# Reading the interface between a minibinder and a peroxiredoxin

The target is a thioredoxin-dependent peroxiredoxin from Actinomycetes.

Target sequence: MLLYFYPAAMTPGCTTEACDFRDNLARLASLGYEVLGVSKDPIGKLCTFHERDHLSFPLLSDPDLTVHKRYGAYGEKKLYGKVHVGVIRSTFAIGADGLIELAKYNVRAKGHVESLLKTLA

Starting minibinder: RPPARATRAEKRELLAILEAFFAAYDRAEDGEWVRDPEVRRLGRRLGRAFQEGDGGIPRRARERLADRFYEALEQGDDETRERVLSAARRYVAQ

Here is the predicted structure of the unmutated complex.
């Protein structure tokens, strides 16, 4: 399984990332991976996102941040003298035994899926 | 002493640092850009300019540009990056 965390549904970066996953589901499946996206958005907003962008993989609503915090996908970021607290764009490859085989934090929306395909190959 | 208005050269320097930052950001590996030494060096220069007024940028313009910059880092896409660069280019043209 590939579990990925993104800050907010229907924003430019998050839409790019989700559409790139959608467009590469067959390639990821050939490597043995299914995709699940996670955000803090309410389920209704995720349903809208899923329908509008024809996302053919599940989206999980985690509004209390329980799953985010379990994976370290929410926290403090100190960048260039400014402290931010929020969702950390990240992706995890999880094996059949439930163990993390790959963890990528602070990933870019653009080019992330292509970079991921190269790494998993 | 009252803050001087930024010269054209100072405005161009800010834009150059922004462009260099995103070039270094793009060269860094996905998931590793935060720790890249060049990205960190250029990011610290930008942070100082946004917070301390390096380069003589008016406070309102500084705050708006900083907000767009951090959004561009959060989103990680071309559209949000272009919003930052366009704002900086407009400032240089003033």
């Amino acid at each position: 399984m590939l579990l990925y965390f993104y800050p907010a549904a229907m924003t430019p970066g998050c839409t790019t990332e989700a559409c790139d996953f959608r467009d590469n589901l067959a390639r990821l499946a050939s490597l043995g991976y299914e995709v699940l996206g996670v955000s803090k958005d309410p389920i209704g907003k995720l349903c809208t996102f899923h329908e509008r962008d024809h996302l053919s993989f599940p989206l999980l609503s985690d509004p209390d941040l329980t799953v985010h915090k379990r994976y370290g996908a929410y926290g403090e970021k100190k960048l260039y003298g400014k402290v931010h607290v929020g969702v950390i764009r990240s992706t995890f490859a999880i094996g059949a035994d439930g163990l993390i085989e790959l963890a990528k934090y602070n990933v870019r929306a653009k080019g992330h899926v292509e970079s991921l395909l190269k790494t998993l190959a | 002493r009252p803050p001087a208005r930024a010269t054209r050269a100072e405005k161009r320097e800010l834009l150059a640092i922004l462009e260099a930052f995103f070039a270094a950001y793009d060269r860094a590996e996905d998931g590793e850009w935060v720790r890249d030494p060049e990205v960190r060096r250029l990011g610290r220069r930008l942070g100082r300019a946004f917070q301390e007024g390096d380069g003589g940028i008016p406070r309102r313009a500084r705050e708006r540009l900083a907000d767009r910059f951090y959004e561009a880092l959060e989103q990680g896409d071309d559209e949000t990056r272009e919003r930052v660069l366009s704002a900086a280019r407009r400032y240089v043209a003033q």

Every structure and binding effect here comes from computation, not measurement.

## 1. Tyr25Asp

Tyr25, in the binder's first helix, rests against target Arg108 and hydrogen-bonds to it through its own backbone. What does Tyr25Asp do to the interaction?

It loosens it greatly, the prediction says, leaving no reliable bound arrangement. Aspartate can pair with arginine, but apparently cannot replace what tyrosine supplies here.

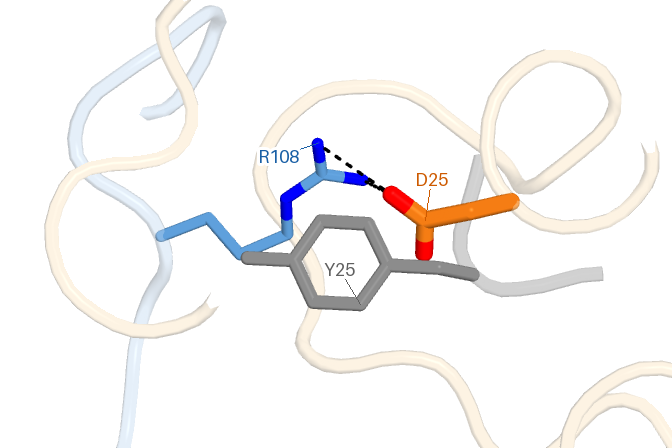
Tyr25Asp beside target Arg108, with the old side chain gray, the new one orange and the target blue. Here and below, any dashes link polar atoms that lie close in one sampled model; only those that persist from model to model count as bonds in the text.

## 2. Glu29Leu

Glu29, in the following binder loop, only grazes target Arg108. Does Glu29Leu help, hurt or make no difference?

Predicted binding hardly changes, and the starting design remains the current lead. Leucine also just brushes Arg108, so probably neither side chain contributes much.

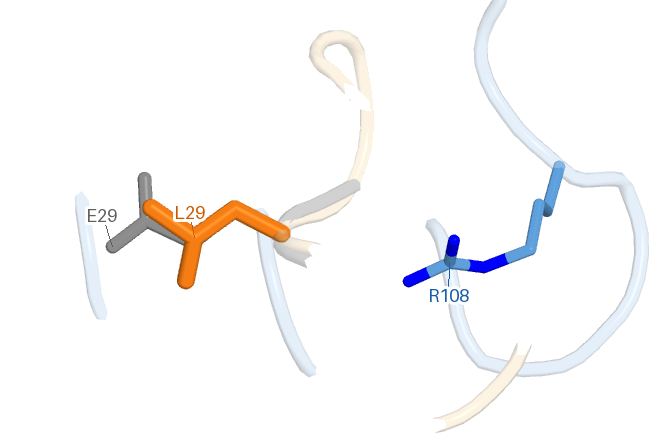
Glu29Leu near target Arg108.

## 3. Ala28Tyr

The backbone of binder loop residue Ala28 hydrogen-bonds to target Arg108. Is Ala28Tyr a gain, a loss or neutral for binding?

A predicted loss, with the binder's placement now uncertain. The bulky ring may disturb the loop shape that presents the backbone.

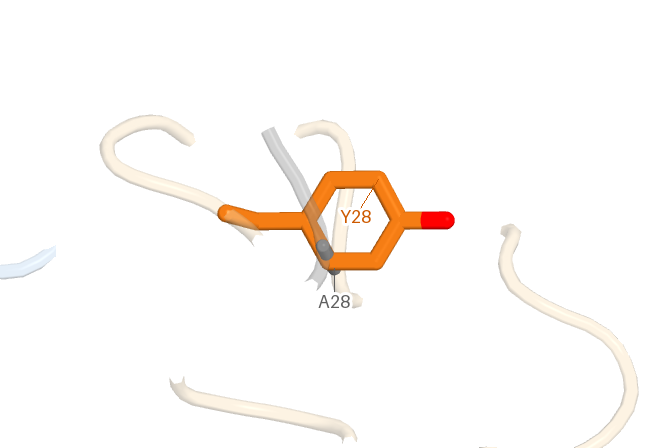
Ala28Tyr, with no target residue near enough to draw.

## 4. Tyr70Trp

Tyr70, in the binder's third helix, lies against target Leu79, Lys82 and His84 and hydrogen-bonds to the Leu79 backbone. How does the interaction respond to Tyr70Trp?

It is expected to loosen, and no convincing complex emerges. Tryptophan is larger and lacks the hydroxyl, so it may spoil both the fit and the bond.

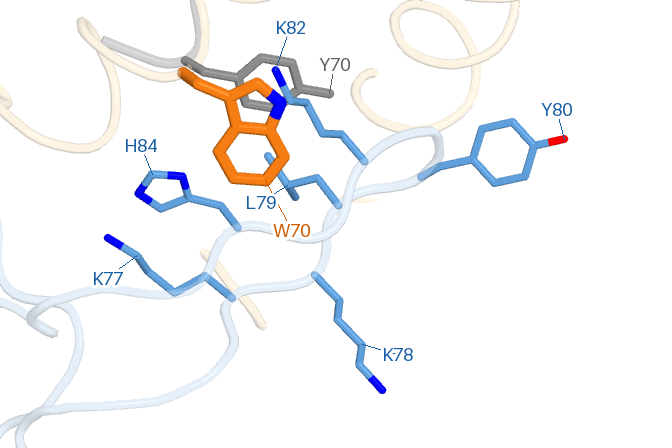
Tyr70Trp among target residues including Leu79, Tyr80, Lys82 and His84.

## 5. Tyr70Trp and Thr80Leu

This candidate pairs Tyr70Trp with Thr80Leu in the binder's fourth helix, where threonine touches target Pro12. Is the pair helpful, harmful or neutral?

Harmful to modelled binding, again without a dependable placement. Leucine does not rescue the tryptophan, though its effect alone is unknown.

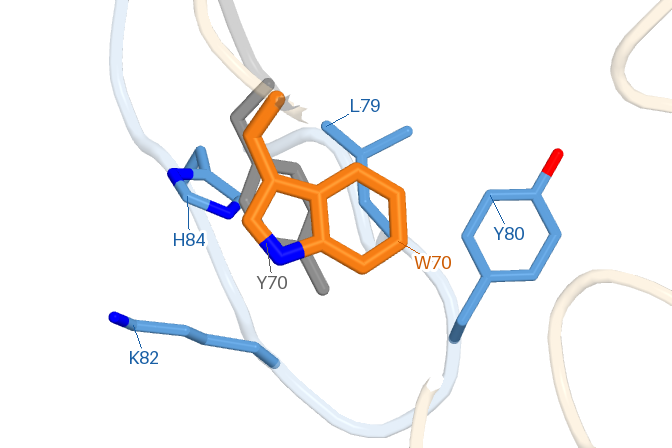
Tyr70Trp in this pair, with target Leu79, Tyr80, Lys82 and His84.

## 6. Asp77Thr

Asp77, just before the binder's fourth helix, sits against target Pro12 and Gly13. Would you call Asp77Thr a gain, a loss or neutral?

A large computed loss, with no trustworthy contacts to inspect. Aspartate often caps the start of a helix, and branched threonine may not reproduce its geometry here.

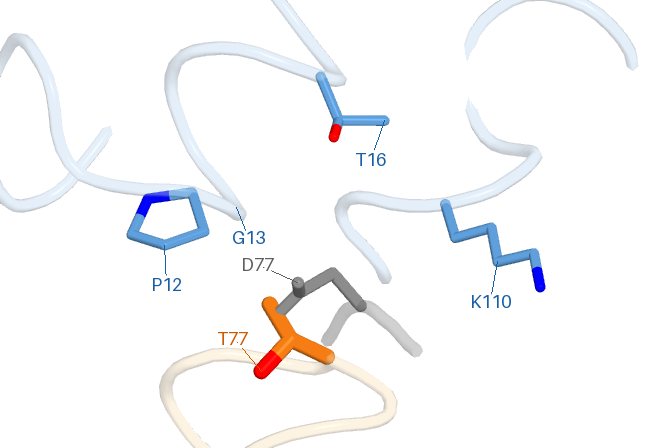
Asp77Thr with target Pro12, Gly13, Thr16 and Lys110.

## 7. Gln75Ser

Gln75 ends the binder's third helix. Its side chain touches target Gly13 and hydrogen-bonds to that residue's backbone and to target Thr11, while its own backbone bonds to target Arg89. What happens with Gln75Ser?

The predicted interaction weakens, and the docking becomes uncertain. Serine is probably too short to make glutamine's side-chain bonds.

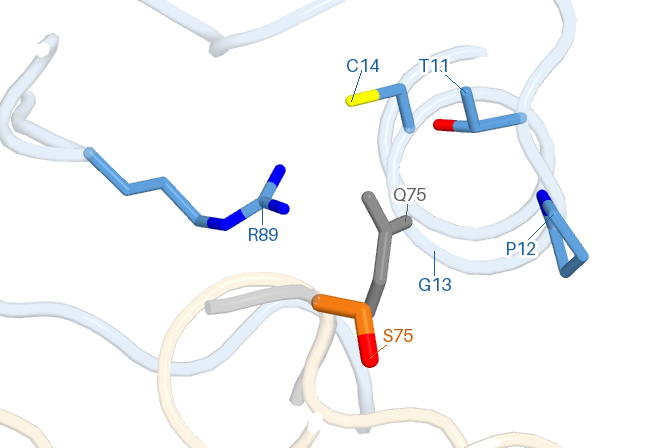
Gln75Ser with target Thr11, Pro12, Gly13, Cys14 and Arg89.

## 8. Arg81Lys

Arg81, in the binder's fourth helix, has no lasting contact with the target. Does Arg81Lys help, hurt or change nothing?

It helps predicted binding, and this candidate becomes the current lead. Lysine makes no lasting contact either, so the contacts do not explain the improvement.

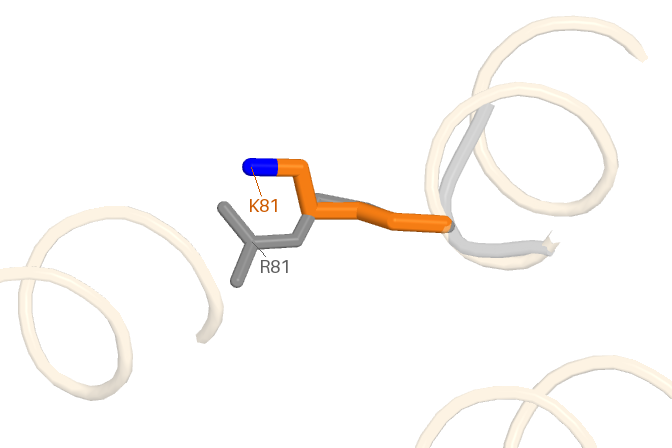
Arg81Lys, with no target residue within drawing distance.

## 9. Asp30Glu and Trp33Glu

In the current lead, loop residue Asp30 touches target Val107, His112 and Ser115, hydrogen-bonding to His112 and the Arg108 backbone. Binder Trp33 lies against target Leu79 and Arg108 and bonds to the Asn106 backbone. Is Asp30Glu with Trp33Glu a gain, a loss or neither?

A large predicted loss, leaving no credible complex. Lengthening the acid or removing the ring could each be responsible; this candidate cannot separate them.

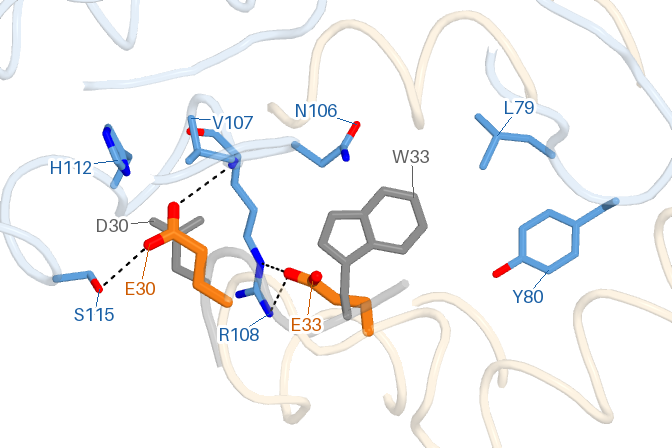
Asp30Glu and Trp33Glu among target residues including Leu79, Asn106, Arg108 and His112.

## 10. Asp30Gly

Now consider binder Asp30 alone, with its bonds to target His112 and Arg108. What does Asp30Gly do to the interaction?

It loosens the modelled interaction sharply, and the binder finds no clear position. Glycine removes the bonding side chain and may also make the loop too flexible.

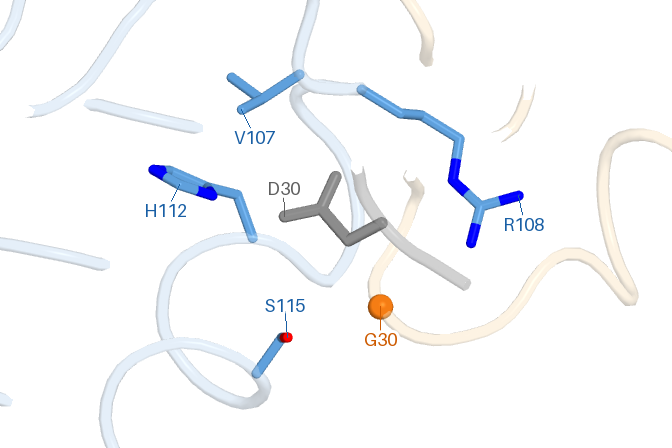
Asp30Gly with target Val107, Arg108, His112 and Ser115.

## 11. Asp30Ser

Asp30Ser puts a hydroxyl in place of the carboxylate that meets those same target residues. Helpful, harmful or neutral?

Very harmful, by prediction, with the bound arrangement unresolved. A short, neutral side chain probably cannot replace the carboxylate's two hydrogen-bond acceptors.

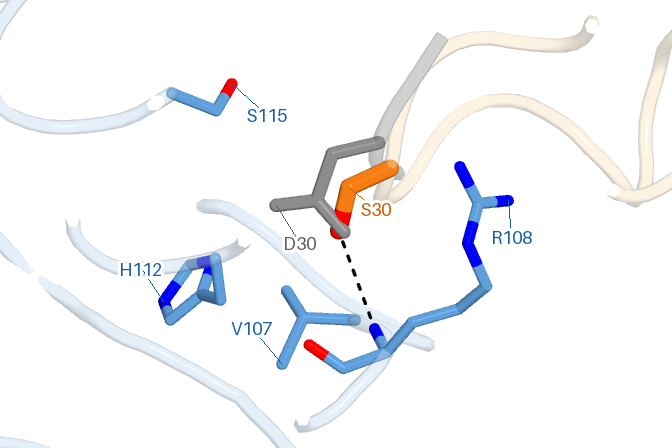
Asp30Ser with target Val107, Arg108, His112 and Ser115.

## 12. Asp30Glu

Asp30Glu alone keeps the carboxylate that meets target His112 and Arg108, but extends it by one carbon. Gain, loss or neutral?

A predicted loss, though smaller than with glycine or serine. Glutamate still touches target Val107 and bonds to His112, but loses the Ser115 contact and the Arg108 backbone bond. Both charge and length seem to matter. The steeper fall in candidate 9 suggests that Trp33Glu adds damage there.

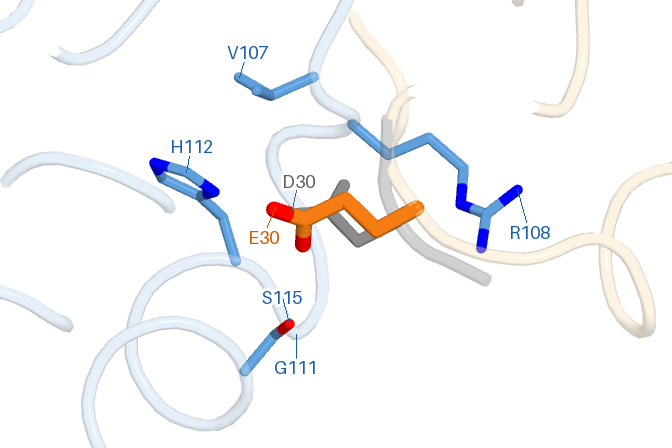
Asp30Glu with target Val107, Arg108, Gly111, His112 and Ser115.

## 13. Arg40Lys and Gly76Gln

Arg40, in the binder's second helix, skims target Tyr80. Binder loop residue Gly76 bonds backbone to backbone with target Ala109 and Lys110. How do Arg40Lys and Gly76Gln together affect the interaction?

They are computed to loosen it. Lys40 still skims Tyr80. Gln76 keeps the Ala109 bond, loses the Lys110 bond, and hydrogen-bonds to target Lys77 and the Asn106 and Val107 backbones. Other contacts appear too, but binder Gln75 loses its bonds to target Thr11 and Gly13, and binder Glu74 its bond to target Arg89. The new contacts apparently cost more than they bring, although neither substitution is tested alone.

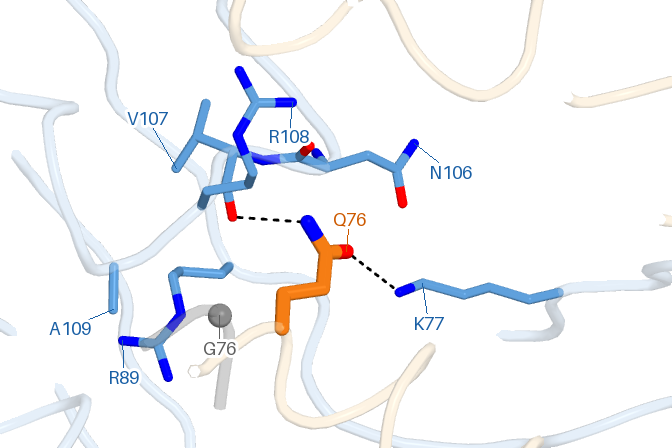
Gly76Gln among target residues including Lys77, Asn106, Val107 and Ala109.

## 14. Tyr25Phe

Return to binder Tyr25, resting on target Arg108. Tyr25Phe removes only its hydroxyl. Does that help, hurt or leave binding alone?

It hurts predicted binding badly, and no well-defined complex remains. The contacts do not explain this, since the hydrogen bond to Arg108 uses the binder's backbone. Perhaps the hydroxyl supports the binder's own structure.

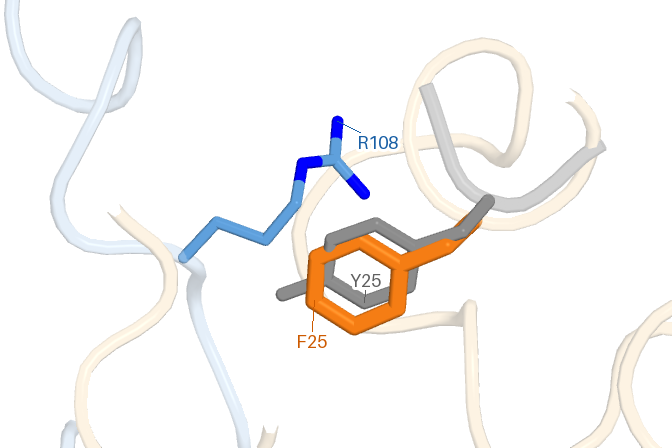
Tyr25Phe beside target Arg108.

## 15. Glu29Asp and Gly31Ser

In the binder's loop, Glu29 grazes target Arg108, and Gly31 lightly meets target Tyr105, Asn106 and Val107. Is Glu29Asp with Gly31Ser a gain, a loss or neutral?

A predicted gain, and both join Arg81Lys in the current lead. Ser31 settles against target Lys104, while Asp29 brushes target Arg108 and Ser115. Between them, binder Asp30 gives up target Val107 and its side-chain bond to the Arg108 backbone. It now lies against Arg108, bonds to it backbone to backbone, and hydrogen-bonds to Ser115. The loop may sit better, but neither substitution can be credited alone.

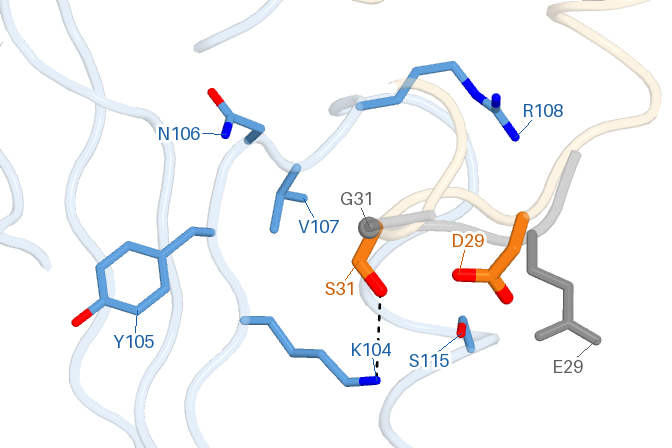
Glu29Asp and Gly31Ser among target residues including Lys104, Asn106, Arg108 and Ser115.

## 16. Gln51Phe

Gln51, in the binder's second helix, touches target Gly81 and hydrogen-bonds to the backbones of target Tyr80 and Gly81. What does Gln51Phe do to the interaction?

It tightens the predicted interaction and is carried forward. Phe51 lies against target Gly81 and Lys82. The hydrogen bonds disappear, as does the contact of binder Leu73 with target Tyr80. A ring covering this surface may be worth more than polar bonds that compete with water.

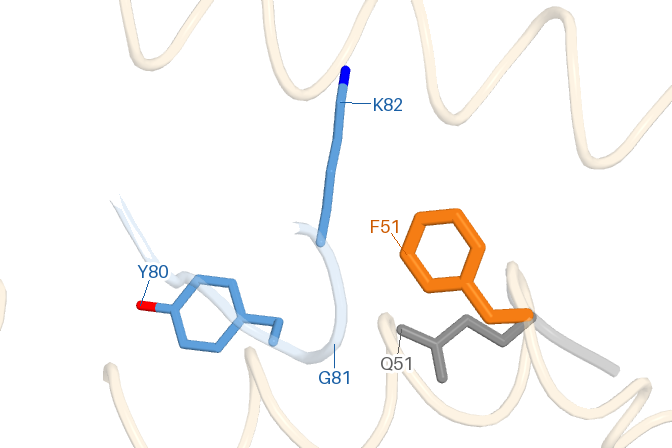
Gln51Phe with target Tyr80, Gly81 and Lys82.

## What the target asks of a binder

The best design is candidate 16, carrying Glu29Asp, Gly31Ser, Gln51Phe and Arg81Lys. It is predicted to bind far better than the starting design, in a confidently modelled complex.

Final sequence: RPPARATRAEKRELLAILEAFFAAYDRADDSEWVRDPEVRRLGRRLGRAFFEGDGGIPRRARERLADRFYEALEQGDDETKERVLSAARRYVAQ

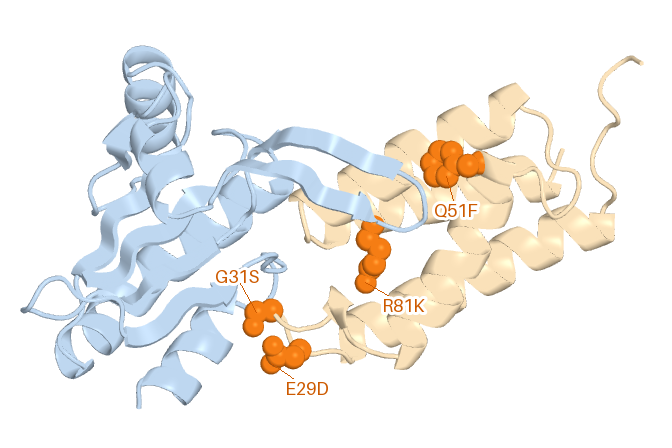
The final complex, with the target pale blue, the binder pale orange and the substituted side chains as orange spheres.

Around target Arg108 and His112, the predictions favor a binder with tyrosine at 25, a small residue at 28, aspartate's short carboxylate at 30 and probably tryptophan at 33. They also favor binder Asp29 and Ser31 as a pair, with the serine hydrogen-bonding to target Lys104 in the final complex.

Along target Leu79 to Lys82, they favor aromatic side chains: binder Phe51 and Tyr70, alongside the untested Phe21 and Phe69. Near target Thr11 to Gly13, they favor binder Gln75's long amide and Asp77, probably with glycine between them. Away from the interface, lysine is preferred to arginine at binder position 81.

The predictions argue against replacing binder Tyr25 or Asp30 even with close relatives, adding bulk at 28 or 70, shortening Gln75, or putting threonine at 77.